# Substitutions in a nanobody facing a helical site on a DUF86 protein

A glycine, the one residue with no side chain, lies among leucines, an alanine and several polar neighbours on the helical surface examined here. The target was a bacterial DUF86 domain-containing protein, and the binder was a 125-residue nanobody. All complex structures were predicted, and effects on binding were judged from those models rather than measured.

Target sequence: MQIPLNHKTITVRLKDLAESINELEVLAKLSEEDLIKDHHNFALASFYLLRSLEDILSIGAHVLSRLFKVTISEKYNDILPELARSGIIPQEFANRNTKLGSYRNRLVHDYLKITPEEMFNILQTHLVDLKLFGQIINDLINNPSKFNLKIE

Starting nanobody: QVQLVESGGGLVQTGGSLRLSCAASGRTSGLYTMGWFRQAPGKEREFVSSINLIFGNTFYANSVKGRFTISRDNAKNTVYLQMNSLKAEDTAVYYCAASEDLRPLDDNIDYVDYWGQGTQVTVSS

Backbone model:
């Protein structure tokens, strides 16, 4: 028996993800020097990255809870691998983003903060994956039967 | 408030091509979806194509798949409709549409928040 996805829960998170990606794209145009030198830019990048990661993890957990009555790990790093095993996201996407839960934890805990050099690398190389996740979920909510899901 | 301005319509022979543009202005930061509808004389307005402005998803009516391509500029304020292999039945007024919802546009026009004034496309033999 399959419980439907909650449309409002997902779309609230997708809208927040879209807003956060827009802001990260603006910040991604900064040079590494400008990102590092101005702590306001680093703080904004950290804030919108954290929001993006939380949106991805929350959406992922929601989708997994509705695919099967499967016990998923409480560890954030298991969400993307399980989505890939379930056919929701490509395996190569999950492989590229295995540390996503770790990054979220580092942003939340002061002693685990992402360094400015890491932040610059993320802005240059990983925004495309944030967008791809949003694209996949947007396709899912607009054609859930393609994934053997229902949406309410 | 959002304003949508279409351009690029005109007269073209069967088999020809046209490129429509729609520029959005005003409070565009809340727009997530843009697209195109068309209305032939004596017919209901029908969905043509839709694009998500953030994630890039595109959707097409079956009658135009493979012939029409929707795209957007880098600033996400302008969308384009490249229309190839035009047929007489493509003759219509083409309307730009926009929505504050992530949902793709479709034949249910109740989800459209903003409309353009329309641009005439005429395909002749």
């Amino acid at each position: 028996m399959q419980i439907p996805l909650n449309h409002k829960t997902i779309t609230v998170r997708l809208k927040d993800l879209a807003e956060s990606i827009n802001e990260l794209e603006v910040l991604a145009k900064l040079s590494e020097e400008d990102l590092i030198k101005d702590h306001h830019n680093f703080a904004l990048a950290s804030f919108y990255l954290l929001r993006s990661l939380e949106d991805i993890l929350s959406i992922g957990a929601h989708v997994l809870s509705r695919l099967f009555k499967v016990t998923i790990s409480e560890k954030y790093n298991d969400i993307l691998p399980e989505l890939a095993r379930s056919g929701i996201i490509p395996q190569e996407f999950a492989n590229r983003n295995t540390k996503l839960g770790s990054y979220r934890n580092r942003l939340v805990h002061d002693y685990l903060k992402i360094t400015p050099e890491e932040m610059f690398n993320i802005l240059q190389t990983h925004l495309v994956d944030l967008k791809l996740f949003g694209q996949i979920i947007n396709d899912l909510i607009n054609n859930p039967s393609k994934f053997n899901l229902k949406i309410e | 408030q959002v304003q949508l301005v279409e351009s690029g319509g005109g007269l073209v022979q069967t088999g020809g091509s046209l490129r429509l543009s729609c520029a959005a202005s005003g409070r565009t930061s809340g727009l997530y979806t843009m697209g195109w509808f068309r209305q032939a004389p004596g017919k209901e307005r029908e969905f043509v194509s839709s694009i998500n402005l953030i994630f890039g998803n595109t959707f097409y009516a079956n009658s135009v798949k493979g012939r029409f391509t929707i795209s957007r500029d880098n600033a996400k304020n302008t969308v384009y409709l490249q229309m190839n292999s035009l047929k007489a039945e493509d003759t219509a007024v083409y309307y730009c549409a926009a929505s504050e919802d992530l949902r793709p546009l479709d034949d249910n026009i109740d989800y459209v928040d903003y409309w353009g004034q329309g641009t005439q496309v005429t395909v002749s033999s």

Numbering is sequential along each chain, not an antibody scheme. The site spanned two helical stretches of the target, H7 to N22 and K131 to N142, the latter containing the glycine, G134. Every substitution was made in the binder, on the best design so far.

## CDR2 and CDR3 across the helical face

The first candidate changed L to P at position 102 and R to A at position 103, both in CDR3. L102 had packed against target L14 and K15, while R103 only grazed N142. This binder was predicted to outperform the starting design, and both substitutions were kept. P102 retained the leucine's contacts, added target A18 and made a backbone hydrogen bond to N138; A103 brushed T11 and N138. Proline may have stiffened the loop in a useful shape, although this comparison could not apportion the credit.

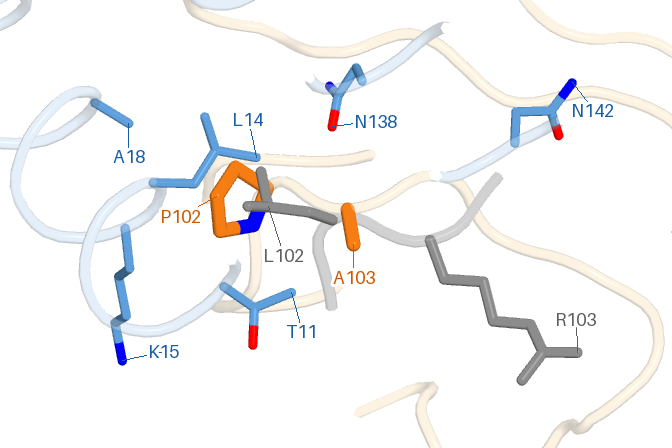
L to P at position 102 and R to A at position 103 near target T11, L14, K15, A18, N138 and N142, with old side chains gray, new ones orange and target residues blue. These views use one predicted model apiece and draw its polar contacts as dashes; the discussion ignores those that don't recur across predictions.

The next candidate changed F to Y at position 55 in CDR2. F55 had rested on target L14, L17, A18, I21, G134 and Q135, with a backbone hydrogen bond to Q135. Predicted binding dropped sharply. Y55 kept most of these contacts and hydrogen-bonded to the backbone of L14 and A18, but binder I54 lost target I21 and N22. This largely nonpolar patch probably accommodated a polar group poorly, despite the added bonds.

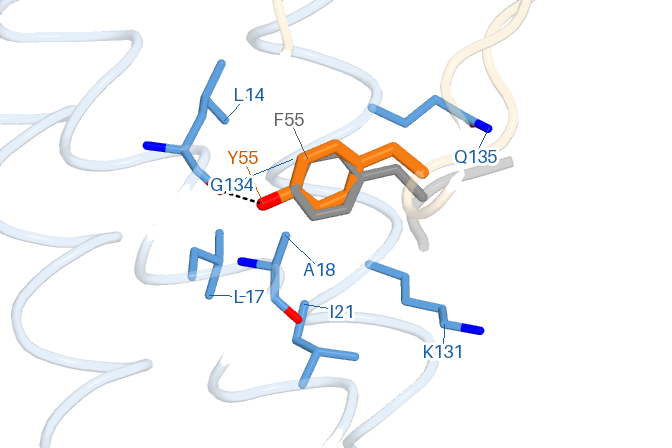
F to Y at position 55, with target L14, L17, A18, I21, K131, G134 and Q135.

E to D at position 100 was then combined with P to Y at position 104. E100 had only skimmed target K15, whereas P104 packed against N138 and I141. As a result of the pair, computed affinity decreased greatly. D100 still skimmed K15, but Y104 made only marginal contact with N142. Loss of the proline's packing was a plausible cause, though the substitutions were not separated.

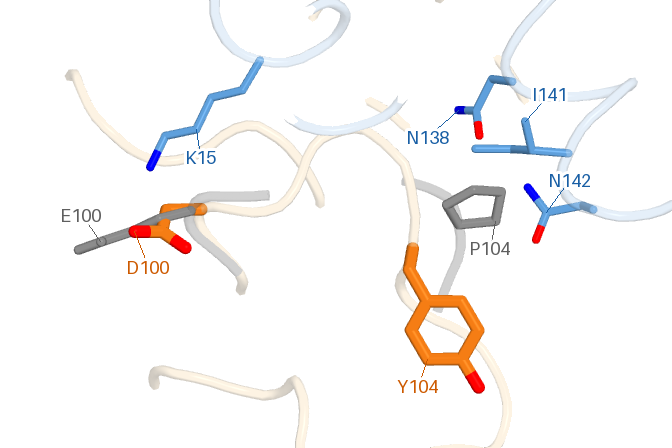
E to D at position 100 and P to Y at position 104, with target K15, N138, I141 and N142.

Another candidate changed I to F at position 54, where the isoleucine had contacted target A18, I21 and N22. It bound better than the best design so far in the prediction and replaced it. F54 preserved those contacts and reached target K131, as did binder F55, while the backbone of binder E100 gained a hydrogen bond to K15. The broader ring may have bridged the two helices, outweighing the packing lost by binder Y32 on A18 and E19 and by F55 on I21.

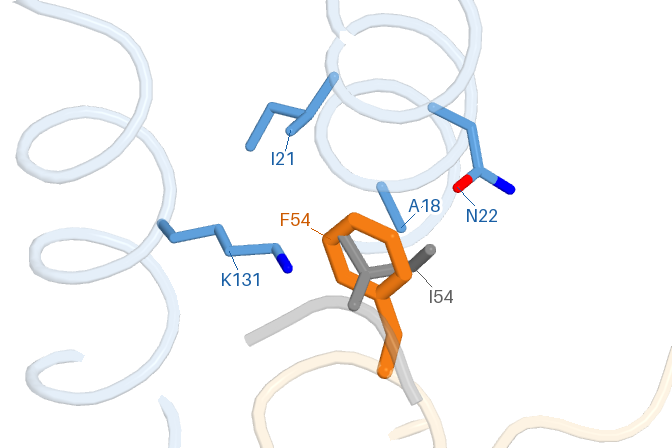
I to F at position 54, with target A18, I21, N22 and K131.

## The surface from H7 to N142

In CDR3, D was changed to Y at position 101. The aspartate had hydrogen-bonded to target H7 and packed against H7 and T11. Modelled binding fell steeply, and no reliable arrangement of the complex emerged. A short carboxylate suits a histidine partner, and the bulky tyrosine probably could not reproduce that pairing.

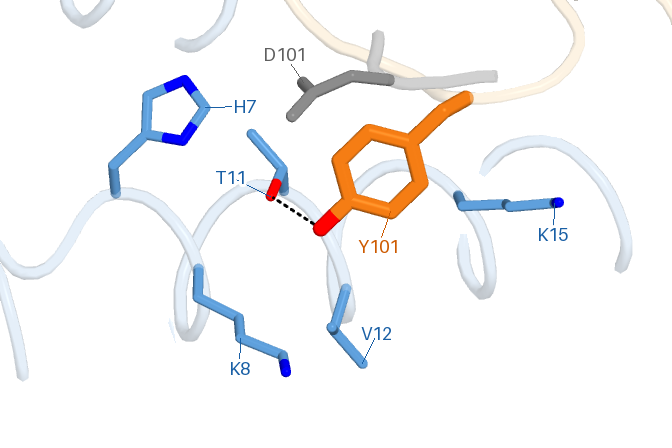
D to Y at position 101, with target H7, K8, T11, V12 and K15.

The following candidate changed P to A at position 104, where the proline lay against target N138, I141 and N142. This reduced predicted affinity substantially. A104 contacted only N142, and a new backbone hydrogen bond to that residue did not compensate. Like tyrosine earlier, alanine lost N138 and I141, suggesting that the proline ring supplied both packing and loop shape.

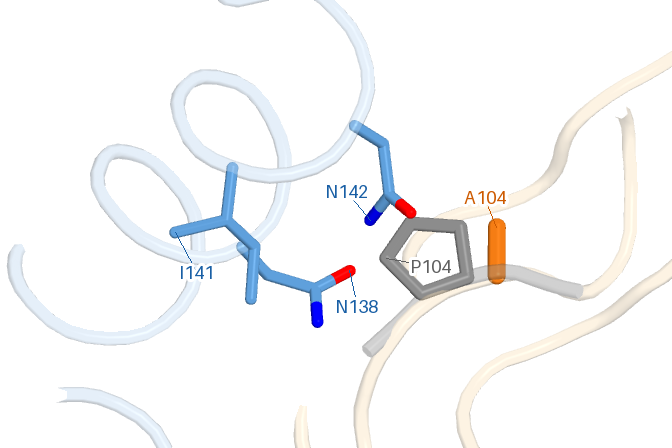
P to A at position 104, with target N138, I141 and N142.

Y was next changed to L at position 111, whose ring had packed against target H7. The variant was predicted to fall far short of the best design so far. L111 scarcely reached H7, and binder F59 and P104 both lost target N138. The aromatic ring may have supported the surrounding loop as well as covering the histidine.

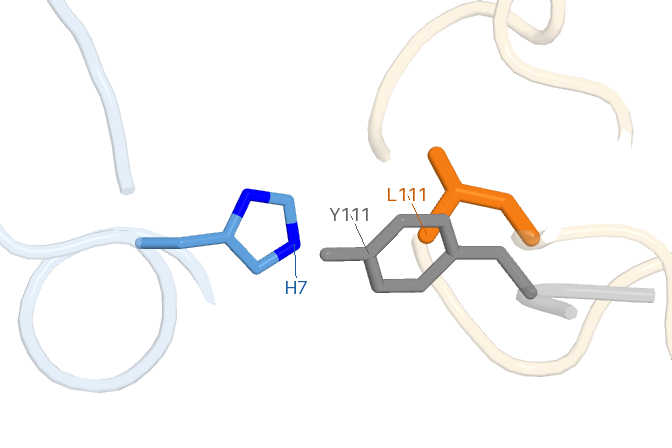
Y to L at position 111, with target H7.

One candidate combined P to T at position 102 with P to L at position 104. P102 had packed against target T11, L14 and K15 and made a backbone hydrogen bond to N138; P104 had covered N138, I141 and N142. Computed binding dropped markedly, and the binder could not be placed with confidence. Removing both prolines may have loosened CDR3, but the individual effects were unresolved.

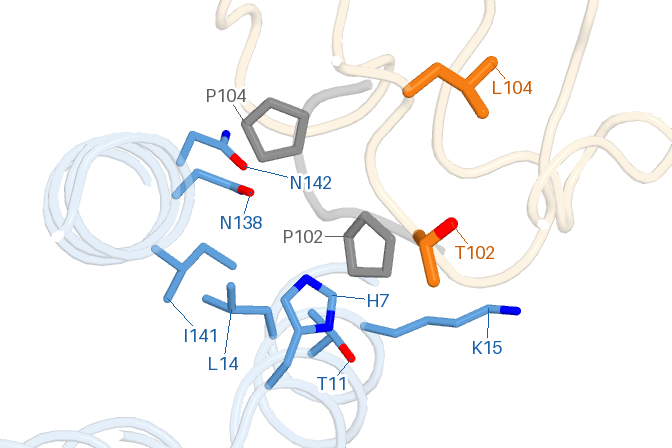
P to T at position 102 and P to L at position 104, with target H7, T11, L14, K15, N138, I141 and N142.

A further candidate changed D to F at position 101, replacing the aspartate that hydrogen-bonded to target H7 and touched T11. Expected affinity decreased greatly, with no dependable model of the complex. Phenylalanine and tyrosine thus behaved alike, pointing to aromatic bulk or loss of the carboxylate as the likely cause.

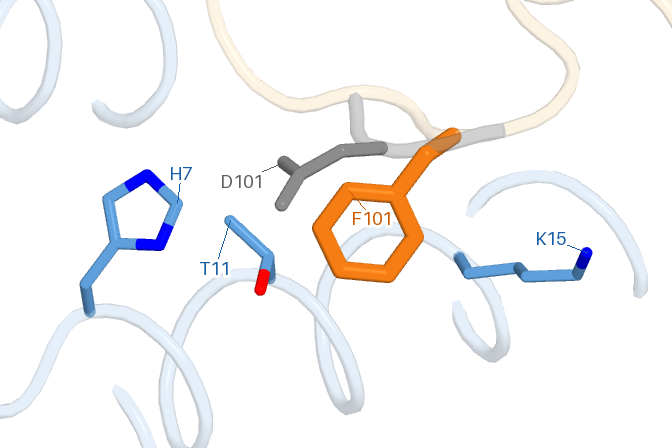
D to F at position 101, with target H7, T11 and K15.

A was then changed to N at position 103, where the alanine lay in faint contact with target H7, T11, N138 and I141. In the prediction, this binder did far worse than the best design so far and found no well-defined placement. The alanine's slight contacts did not explain so large an effect, though a bigger side chain may have been crowded between the helices.

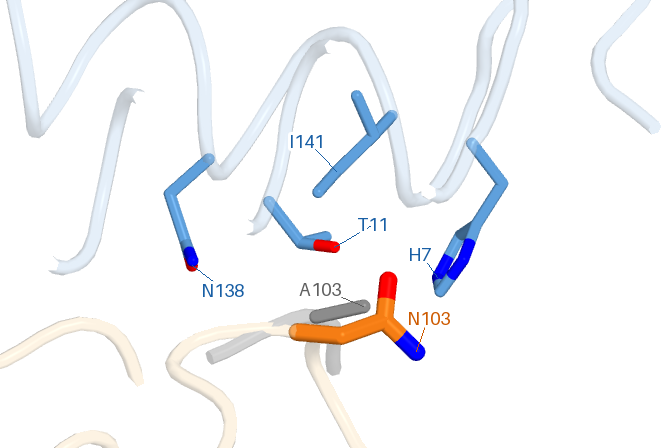
A to N at position 103, with target H7, T11, N138 and I141.

The next candidate paired N to L at position 52 with Y to Q at position 111. N52 had packed against target N138, and Y111 against H7. Predicted binding declined sharply. L52 still touched N138, but Q111 made no consistent target contact. Binder N57 and F59 also lost N138, and E100 lost its backbone bond to K15. This agreed with a preference for a ring at position 111, although L52 may have contributed.

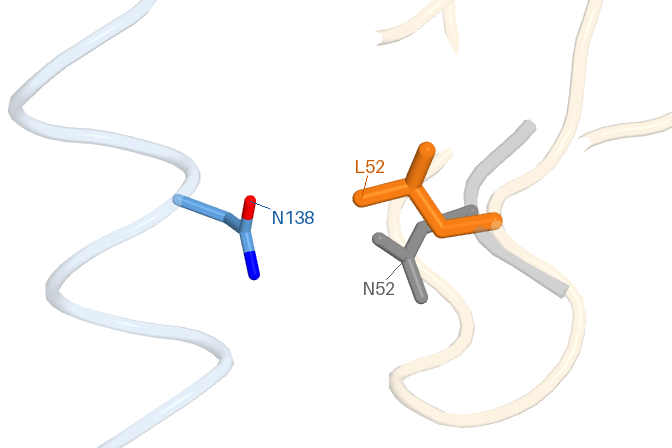
N to L at position 52, with target N138.

P to R at position 102 was then made together with A to L at position 103. The proline had engaged target T11, L14, K15 and N138, while the alanine sat lightly among H7, T11, N138 and I141. The pair caused a large decrease in modelled affinity, and the binder shifted on the target. R102 packed only against H7, L103 grazed N142, and binder F54 left I21, N22 and K131 for K15. The larger side chains probably did not fit the original arrangement, though neither could be singled out.

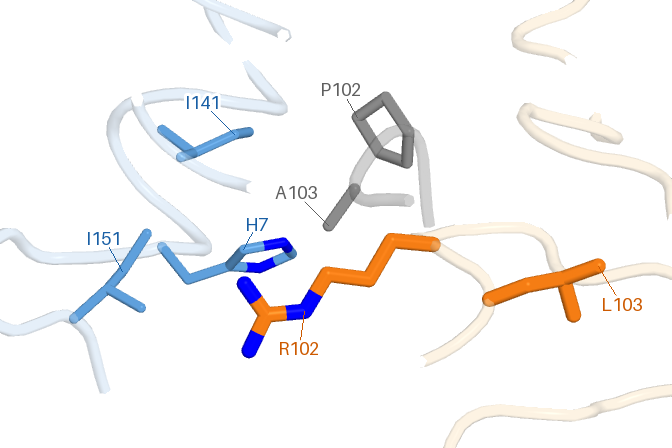
P to R at position 102 and A to L at position 103, with the old binder laid onto the new pose beside target H7, I141 and I151.

Another candidate changed only P to L at position 102, restoring the starting residue where proline touched target T11, L14 and K15 and bonded to N138. It was predicted to bind far less well than the best design so far. L102 kept the packing but lacked the backbone hydrogen bond; binder F54 also lost I21 and K131, and F59 lost N138. This isolated a benefit of proline in this background, probably through backbone geometry.

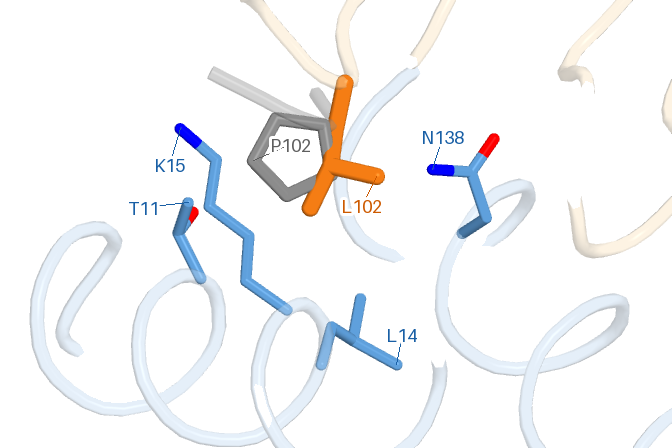
P to L at position 102, with target T11, L14, K15 and N138.

## CDR2 along the G134 helix

In CDR2, F was changed to Q at position 55. The ring had covered target L14, L17, A18, K131, G134 and Q135, with a backbone hydrogen bond to Q135. Computed binding fell steeply, leaving the binder's position uncertain. Together with the tyrosine result, this suggested that the space beside G134 favored a wholly nonpolar ring.

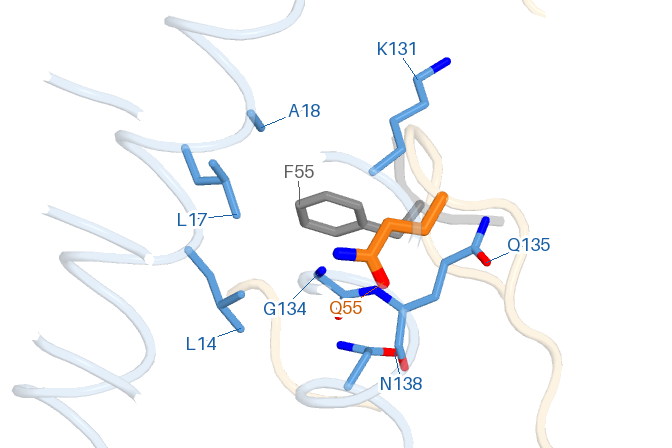
F to Q at position 55, with the variant laid onto the earlier design's pose beside target L14, L17, A18, K131, G134, Q135 and N138.

The following candidate changed F to Y at position 59, where the ring packed against target N138, D139 and N142. As a result, predicted affinity increased, and the substitution was carried forward. Y59 still packed against N138 and N142 and added hydrogen bonds to the side chains and backbone of N138 and D139. Unlike the surroundings of position 55, this polar surface apparently suited a hydroxyl.

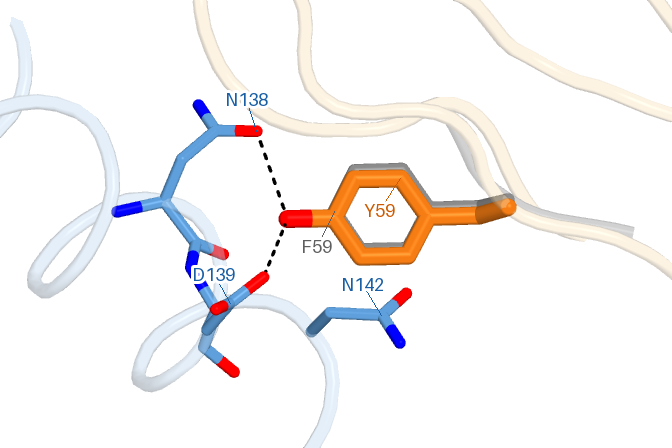
F to Y at position 59, with target N138, D139 and N142.

Y was then changed to R at position 59, replacing the residue that hydrogen-bonded to target N138 and D139 and packed against N142. The models ranked this binder far below the best design so far and gave no trustworthy complex. Arginine could in principle pair with D139, but the position seemed to need the aromatic ring shared by phenylalanine and tyrosine.

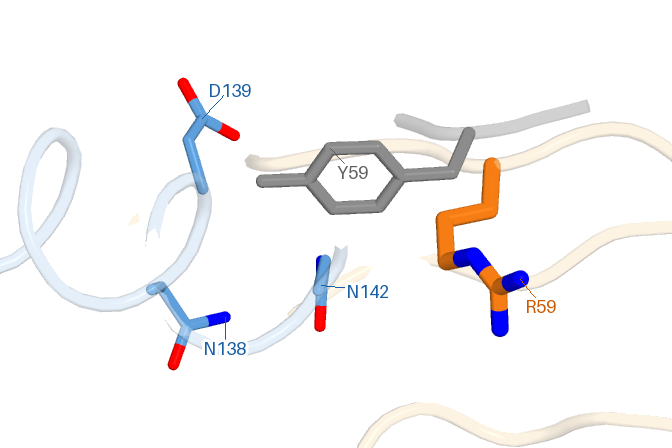
Y to R at position 59, with target N138, D139 and N142.

A candidate also changed N to W at position 57. The asparagine had packed against target Q135 and N138 and hydrogen-bonded to D139 and the backbone of Q135. Expected binding dropped greatly, and no convincing placement was found. Tryptophan was probably too bulky to reproduce the small amide's bonds so close to the helix.

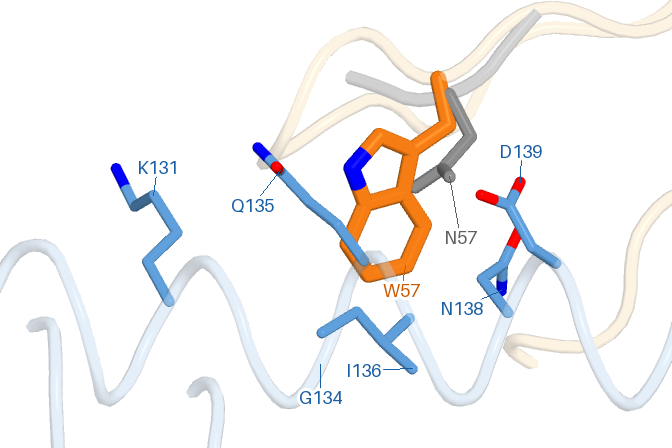
N to W at position 57, with the variant laid onto the earlier design's pose beside target K131, G134, Q135, I136, N138 and D139.

## The interface as a whole

The best design overall carried I to F at position 54, F to Y at position 59, L to P at position 102 and R to A at position 103. Its interface was modelled with confidence, and it was predicted to bind far better than the starting nanobody.

Final nanobody: QVQLVESGGGLVQTGGSLRLSCAASGRTSGLYTMGWFRQAPGKEREFVSSINLFFGNTYYANSVKGRFTISRDNAKNTVYLQMNSLKAEDTAVYYCAASEDPAPLDDNIDYVDYWGQGTQVTVSS

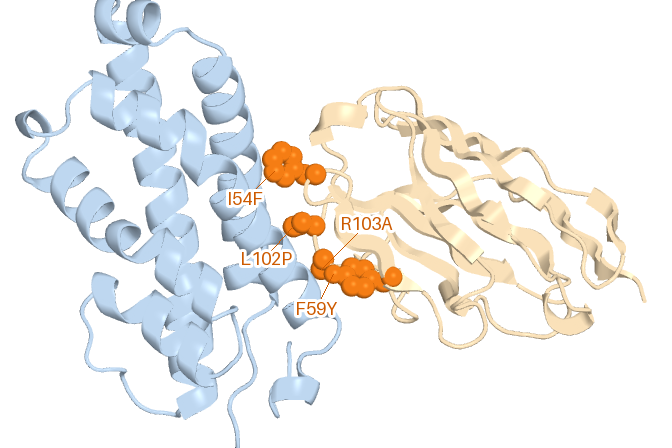
The final complex, with the target pale blue, the binder pale orange and side chains that differ from the start as orange spheres.

In CDR2, the predictions favored nonpolar rings across the two helices: binder F54 over target A18, I21, N22 and K131, and F55 over L14, L17, A18 and G134. The polar stretch from target Q135 to N142 suited hydrogen-bonding partners, with a small amide at binder position 57 and tyrosine at 59.

In CDR3, they favored a short acid at position 101 and an aromatic ring at 111, both against target H7. They also favored prolines at 102 and 104 flanking a small alanine, with P102 meeting target T11, L14, K15 and N138, and P104 covering N138, I141 and N142. They argued against polar groups at binder position 55, bulk at 57, 101 or 103, and loss of the ring at 59, 102, 104 or 111. Added hydrogen bonds accompanied a predicted gain only where the existing packing was largely preserved.